Designing a minibinder against a Methylobacterium DUF995 protein

The target is a DUF995 domain-containing protein from Methylobacterium.

Target sequence: MGTGRRAAAVTLLVLASGSAPTGEAFRQLTASEIRARLVGKEVTDDVHWAYRFEPGGRLHVVSLGRARDARWRIDGNGLCLEADCCVQVWMVGNRVEFRRSDGTLPDEGVLQAPARRP

Starting binder sequence: NDNEPKTFNVIIYLRKRDTKGVVTRARTEMEVELPTPLEVAKEVVEEVIKKHKLIGIKIEIDQPKKDVAYVAINATDKDGNVFKVYIPVTLIN

The two are predicted to dock like this:
């Protein structure tokens, strides 16, 4: 019995939800939005990674200075990159976050036309 | 001469998310003189870990070229902050 923790039971709140910010909040993409926005495009940070999404589930990856070919697929509203890396895609404008459920920070990038191929 | 010190440019891209979900970013650029980019990477990683008191550390280091290294760090600290750090190390000249 947790005698020192008497406050916890009621702190979970009535869902009188606060107003969401208007404007430029990130929103999670659906499966169809992921296909529509990412296929034929590239998502890249301004440091050293890029994902280029091609039709047919082909993916060109640059990460930590190495280039490789991989696959992408949609699973529910998630985007699975390579074998075991499934992320949610969140966007505002052309800004992209690939959010994971493992507690790490998302990969952040910008959606753009493919700049050039290596 | 592979043992001769060289000058490497190092950029530390750090993101931190606190327990309230607030994300802050820092970018630090420096020059480090050591013989190889892996030695530079190790020294810089130790400094980042010490400065931010990182725990729960997962590090990936890759050397795609003789004079280039990249480091990726995912970590936390004891206060529950979450860190993601990228560190490119590249030869100057």
């Amino acid at each position: 019995m947790g005698t020192g923790r008497r406050a916890a039971a009621v702190t979970l709140l009535v869902l009188a939800s606060g107003s969401a910010p208007t404007g430029e909040a990130f929103r999670q993409l659906t499966a169809s939005e992921i296909r529509a926005r990412l296929v034929g495009k590239e998502v890249t940070d301004d440091v050293h990674w890029a994902y280029r999404f091609e039709p047919g589930g082909r993916l060109h990856v640059v990460s930590l200075g190495r280039a490789r070919d991989a696959r992408w697929r949609i699973d529910g509203n998630g985007l699975c990159l390579e074998a075991d890396c499934c992320v949610q895609v969140w966007m505002v404008g052309n800004r992209v976050e690939f959010r994971r459920s493992d507690g790490t920070l998302p990969d952040e990038g910008v959606l753009q036309a493919p700049a050039r191929r290596p | 001469n592979d043992n001769e010190p060289k000058t490497f440019n190092v950029i530390i891209y750090l993101r931190k998310r606190d327990t309230k979900g607030v994300v802050t970013r820092a970018r630090t650029e420096m020059e480090v003189e050591l013989p190889t980019p892996l030695e530079v990477a190790k020294e810089v990683v130790e400094e980042v870990i010490k400065k931010h008191k990182l725990i729960g550390i997962k590090i990936e280091i890759d050397q795609p070229k003789k004079d280039v290294a990249y480091v990726a760090i995912n970590a936390t600290d004891k206060d529950g902050n979450v860190f993601k750090v990228y560190i490119p190390v590249t030869l100057i000249n």

All structures and outcomes here are computed predictions, with no experimental confirmation.

1. The first design substitutes A to K at position 72, on binder strand 4, where the alanine rests against target L64. This one is flagged as probably binding more loosely than the starting binder, which remains the baseline. The lysine variant cannot be placed on the target with confidence, so there are no new contacts to read. A long, charged side chain is presumably a poor fit where a methyl group meets a leucine.

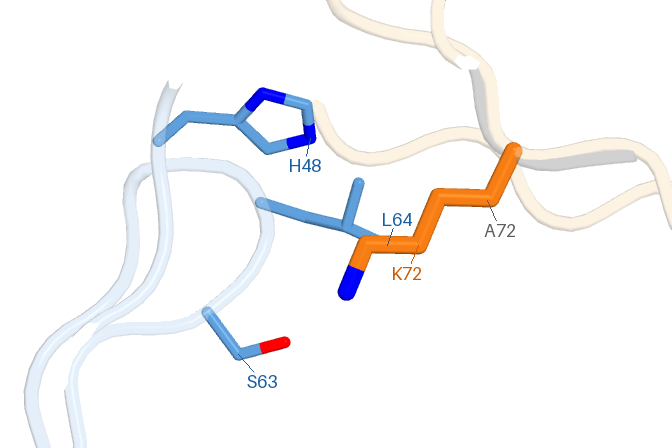
A to K at binder position 72 near target H48, S63 and L64, with the old side chain in gray, the new one in orange and target residues in blue. Throughout, dashed lines are the polar contacts of just the one model drawn; the text goes by what most predictions agree on, which may be fewer bonds.

2. Next is D to S at position 62, on strand 3, where the aspartate lies against target R66 and forms a salt bridge with it. With this substitution, the predicted interaction is greatly reinforced, and the design becomes the baseline. The serine hydrogen bonds to target R66 and to the backbone of target L64, and both it and binder E60 now sit against that leucine. The smaller side chain probably lets the strand settle closer, which would more than repay the lost salt bridge.

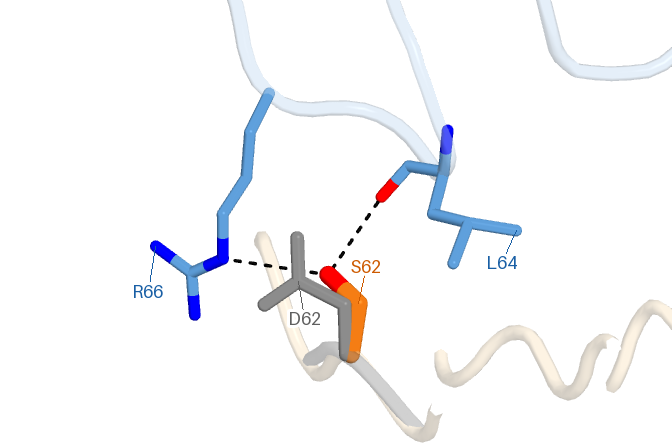
D to S at binder position 62, with target L64 and R66.

3. This design makes E to L at position 31, a strand 2 site with no persistent target contact. The variant's predicted grip is about the same as before, and the baseline stands. The leucine finds no partner either, which likely explains why exchanging a charge for a hydrophobe matters so little.

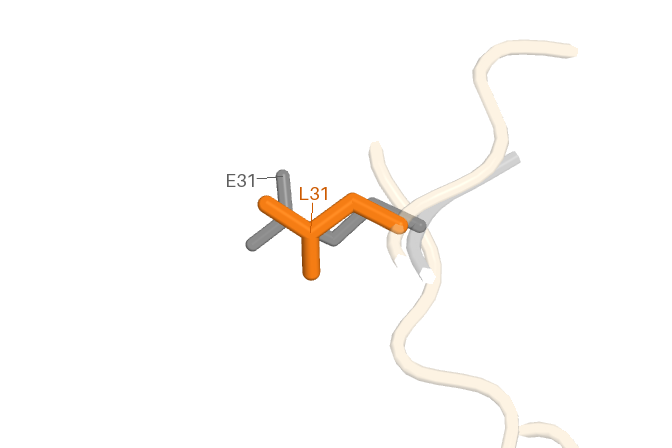
E to L at binder position 31, with no target residue near enough to draw.

4. Three substitutions come together: A to V at position 72, N to K at position 74 and Y to H at position 86. The original residues touch target L64, T104 and H48, respectively. When these are introduced, the modelled complex is far weaker, and none is kept. No reliable binding geometry emerges. Added bulk, a new charge and a smaller ring all arrive on the binding face at once, and any of them could be responsible.

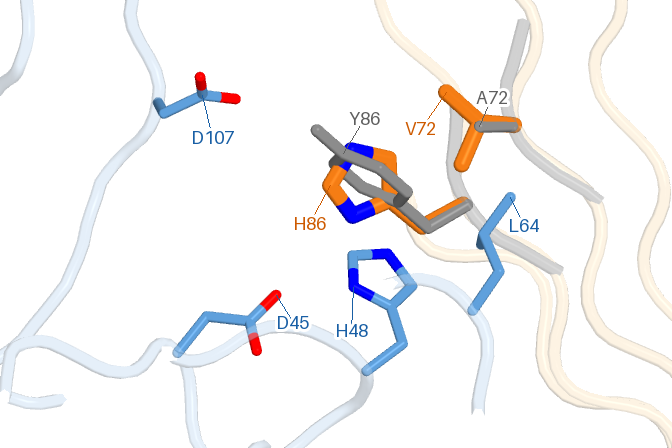
Y to H at binder position 86 and A to V at position 72, with target D45, H48, L64 and D107.

5. Here we have R to E at position 27, Q to A at position 63 and Y to F at position 70. Binder R27 grazes target T11 and L12, Q63 hydrogen bonds through its backbone to target R66, and Y70 lies against target L64 and G65. The prediction flags this design as probably tighter than the baseline, and all three carry forward. Binder E27 brushes target L12 and L13, A63 only just reaches target R66, and F70 keeps the tyrosine's contacts. Shedding a hydroxyl beside a leucine may help, but the contacts show no clear gain and the credit cannot be assigned.

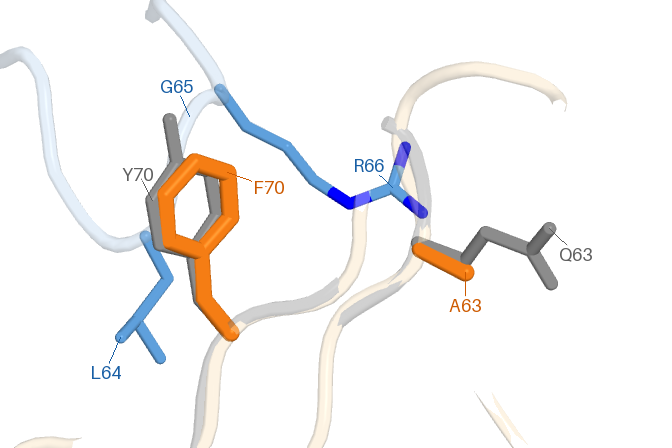
Y to F at binder position 70 and Q to A at position 63, with target L64, G65 and R66.

6. The next design combines T to D at position 7, F to M at position 70 and A to T at position 72. Binder T7 has no regular partner, F70 covers target L64 and G65, and A72 meets the same leucine. Owing to this set, the computed interaction is undermined, so the baseline holds. Binder D7 stays free and M70 keeps the ring's partners, but T72 touches target H48 in place of L64, and binder P64 loses target R66. Given the earlier lysine and valine designs, I suspect position 72 has little room, although the threonine is not tested alone.

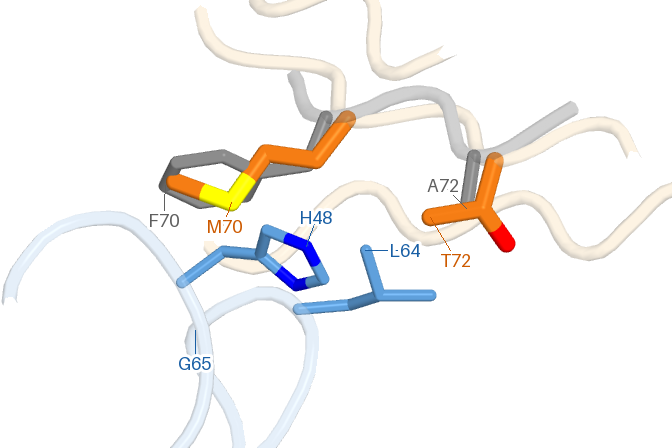
F to M at binder position 70 and A to T at position 72, with target H48, L64 and G65.

7. Now comes P to D at position 88, on strand 5, where the proline makes no lasting contact with the target. This variant's predicted grip is much tighter than before, and it becomes the baseline. The aspartate lies against target H48 and hydrogen bonds to it, while the binder shifts and its Y13 also meets that histidine. A carboxylate is a natural partner for an imidazole NH, so the new bond is a likely source of the gain. Removing a proline from a strand may contribute too.

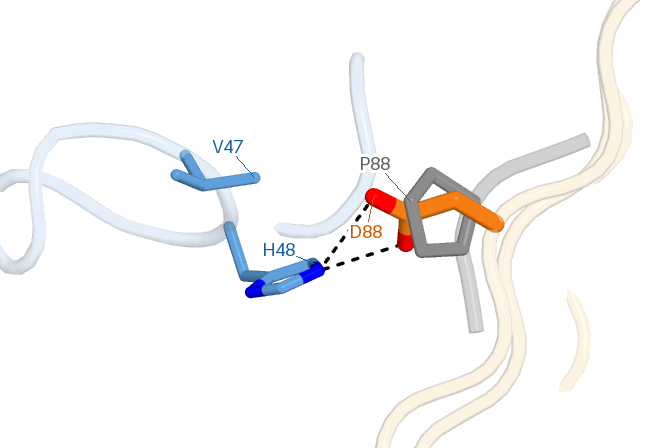
P to D at binder position 88, with target V47 and H48.

8. The substitution here is A to Q at position 26, a strand 2 residue that does not engage the target. With glutamine introduced, the predicted complex is essentially no different, and the baseline is retained. The longer polar side chain picks up no stable contact, so it apparently has nothing to add.

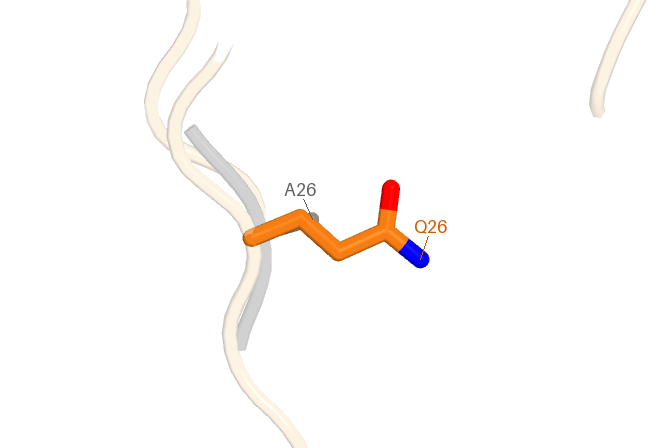
A to Q at binder position 26, with no target residue close enough to show.

9. This design makes Y to L at position 86, on strand 5, where the tyrosine touches both H48 and L64 of the target. It is flagged as probably looser than the baseline, so the tyrosine stays. The leucine keeps target H48 but no longer reaches L64, and the backbone hydrogen bond from binder A63 to target R66 disappears. Hydrophobicity alone seems insufficient here, and the long aromatic side chain may be needed to span the two target loop residues.

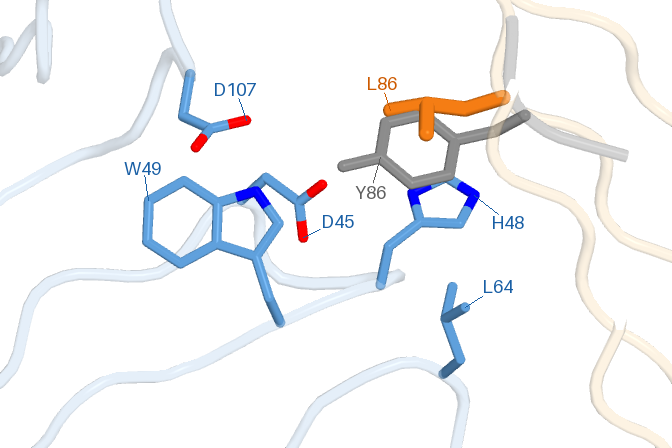
Y to L at binder position 86, with target D45, H48, W49, L64 and D107.

10. Next door is V to I at position 85, where the valine has no consistent target partner. The substitution leaves the modelled interaction undisturbed and is not carried forward. The isoleucine is equally uninvolved. Side chains alternate along a strand, so with binder K84 and Y86 facing the target, this one probably points away.

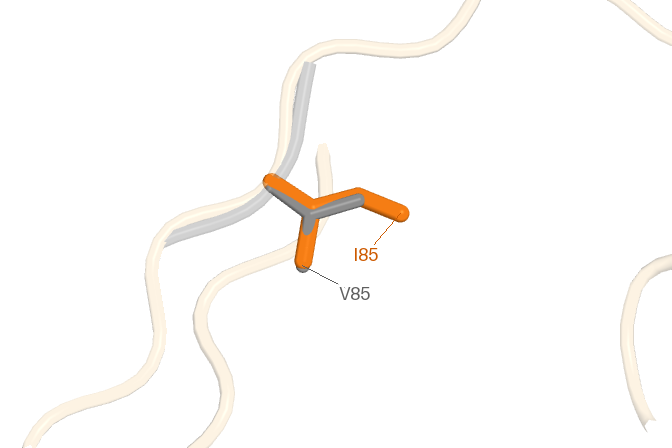
V to I at binder position 85, with no target residue within drawing range.

11. This design joins Y to P at position 13 with A to Q at position 26 and E to L at position 31. Of the original residues, only Y13, on strand 1, contacts the target, at H48. The variant's computed grip is tighter than before, and all three substitutions enter the baseline. None of the new residues holds a target contact, and binder E60 lets go of target L64, so the contacts do not explain the gain. The other two substitutions each make little difference alone, which points to the proline, though a combined effect remains possible.

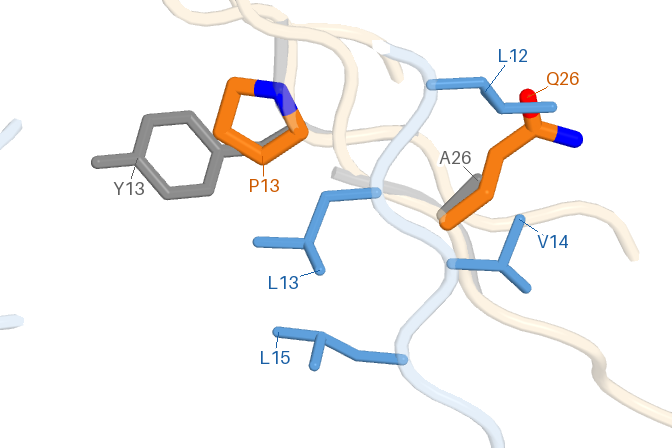
Y to P at binder position 13 and A to Q at position 26, with target L12, L13, V14 and L15.

12. Next are P to V at position 64, V to L at position 82 and Y to T at position 86. Binder P64 sits against target G65 and R66, V82 against target T104 and L105, and Y86 against target H48 and L64. When the three are introduced, the predicted complex is much weaker, and the baseline is unchanged. The binder shifts, leaving V64 with target G65, L82 with target G103 and L105, and T86 with target H48. New contacts from binder E60 to target L64 and binder F70 to target H48 evidently do not compensate. The shortened reach at position 86 echoes design 9, but the other substitutions may share the blame.

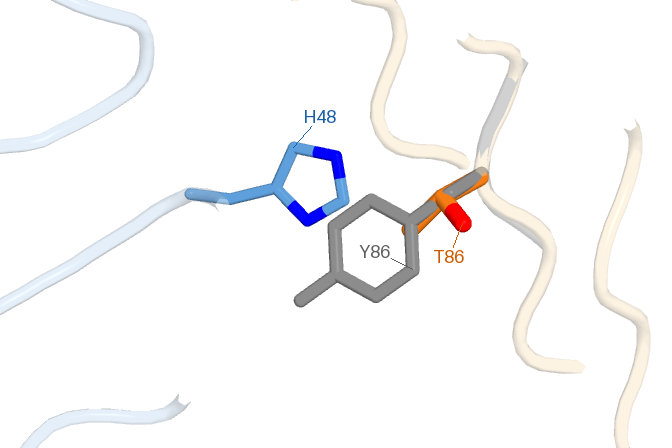
Y to T at binder position 86, with target H48.

13. On strand 2, this design makes R to V at position 25, E to M at position 27 and V to A at position 32. Binder R25 forms a salt bridge with target E108, while the other two have no stable partner in the baseline. Due to these substitutions, the predicted interaction is undermined, and they are dropped. The valine makes no lasting contact, binder M27 meets target L12, binder A32 skims target R6, and binder E60 regains target L64. Losing the salt bridge is the most plausible cost, although it is not isolated.

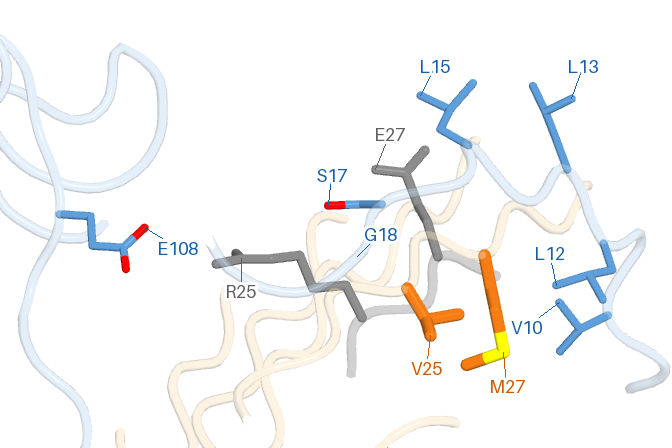
R to V at binder position 25 and E to M at position 27, with target residues including L12, L13 and E108.

14. Here the substitutions are E to N at position 29, E to P at position 43 in helix 1, and F to I at position 70. Neither glutamate engages the target, whereas the phenylalanine rests on target L64 and G65. The design is flagged as probably indistinguishable from the baseline, which stays in place. Binder N29 and P43 remain uninvolved, I70 keeps only target L64, and binder P64 loses target R66. An aromatic ring thus seems dispensable at position 70, at least in this combination.

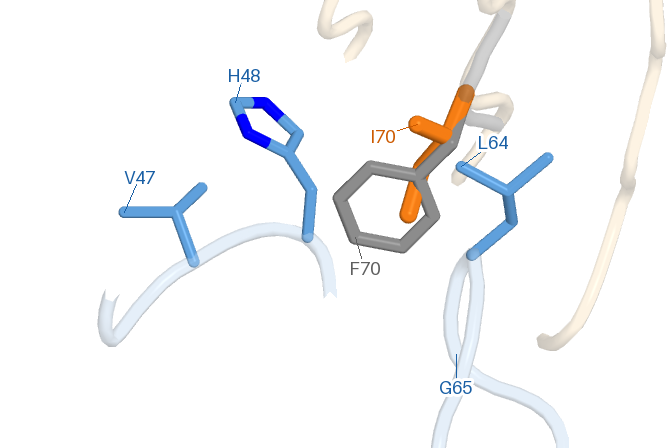
F to I at binder position 70, with target V47, H48, L64 and G65.

15. This design has N to D at position 3, T to I at position 28 and L back to E at position 31, all sites without persistent target contacts. Its expected grip is no tighter or looser than before, and the baseline is kept. The new residues find no partners either, consistent with binder L31 being a passenger in design 11.

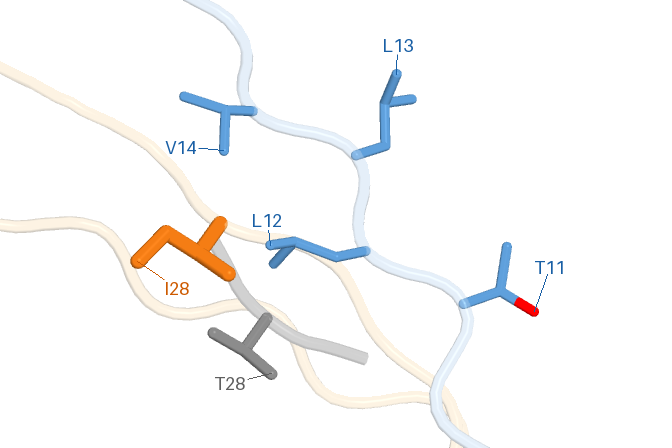
T to I at binder position 28, with target T11, L12, L13 and V14.

16. Three positive charges go onto strand 2: V to K at position 22, E back to R at position 27 and L to K at position 34. None of the outgoing residues is in regular contact with the target. With these introduced, the modelled complex is about as tight as before, so the baseline remains. The new side chains form no stable contacts, although binder F70 picks up target H48. The tolerated reversal suggests that the charge at position 27 is not what drives design 5.

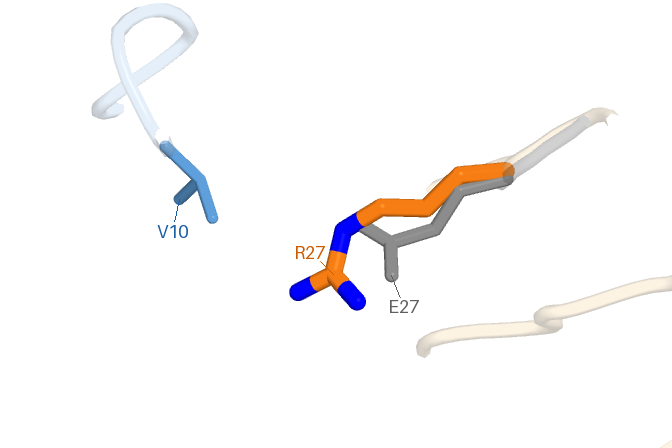
E to R at binder position 27, with target V10.

The best binder overall is design 11, which has a confidently modelled interface and is predicted to bind far better than the starting sequence. It differs from the start in carrying P13, Q26, E27, L31, S62, A63, F70 and D88.

Final binder sequence: NDNEPKTFNVIIPLRKRDTKGVVTRQETEMLVELPTPLEVAKEVVEEVIKKHKLIGIKIEISAPKKDVAFVAINATDKDGNVFKVYIDVTLIN

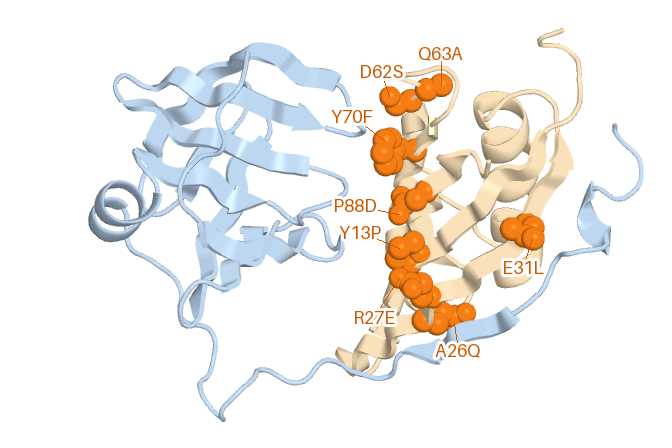
The whole final complex, with the target in pale blue, the binder in pale orange and side chains that differ from the start as orange spheres.

The predictions favor, above all, short polar side chains that hydrogen bond to the target: serine at binder position 62 for target R66 and the L64 backbone, and aspartate at position 88 for target H48. Each gives a large predicted gain by itself. Around target L64 they favor a small alanine at binder position 72, a hydrophobe such as phenylalanine or isoleucine at 70, and a tyrosine at 86 that also reaches target H48. Binder A63 and P64 complete this patch against target G65 and R66.

Along target G103 to E108, the favored design presents mostly basic side chains. Binder R15 and R25 pair with target E108 and binder K84 with target D107, while binder R15 and R17 hydrogen bond to the target backbone at P106 and G103, respectively. Binder V82 adds a compact hydrophobe against target T104 and L105. None of these is varied alone, so their importance is inferred largely from the modelled structure.

The predictions argue against lysine, and probably other larger residues, at binder position 72, against smaller replacements for Y86 and, less certainly, against giving up R25. Substitutions at sites without target contacts mostly change little, unless the new side chain reaches a suitable partner, as binder D88 does.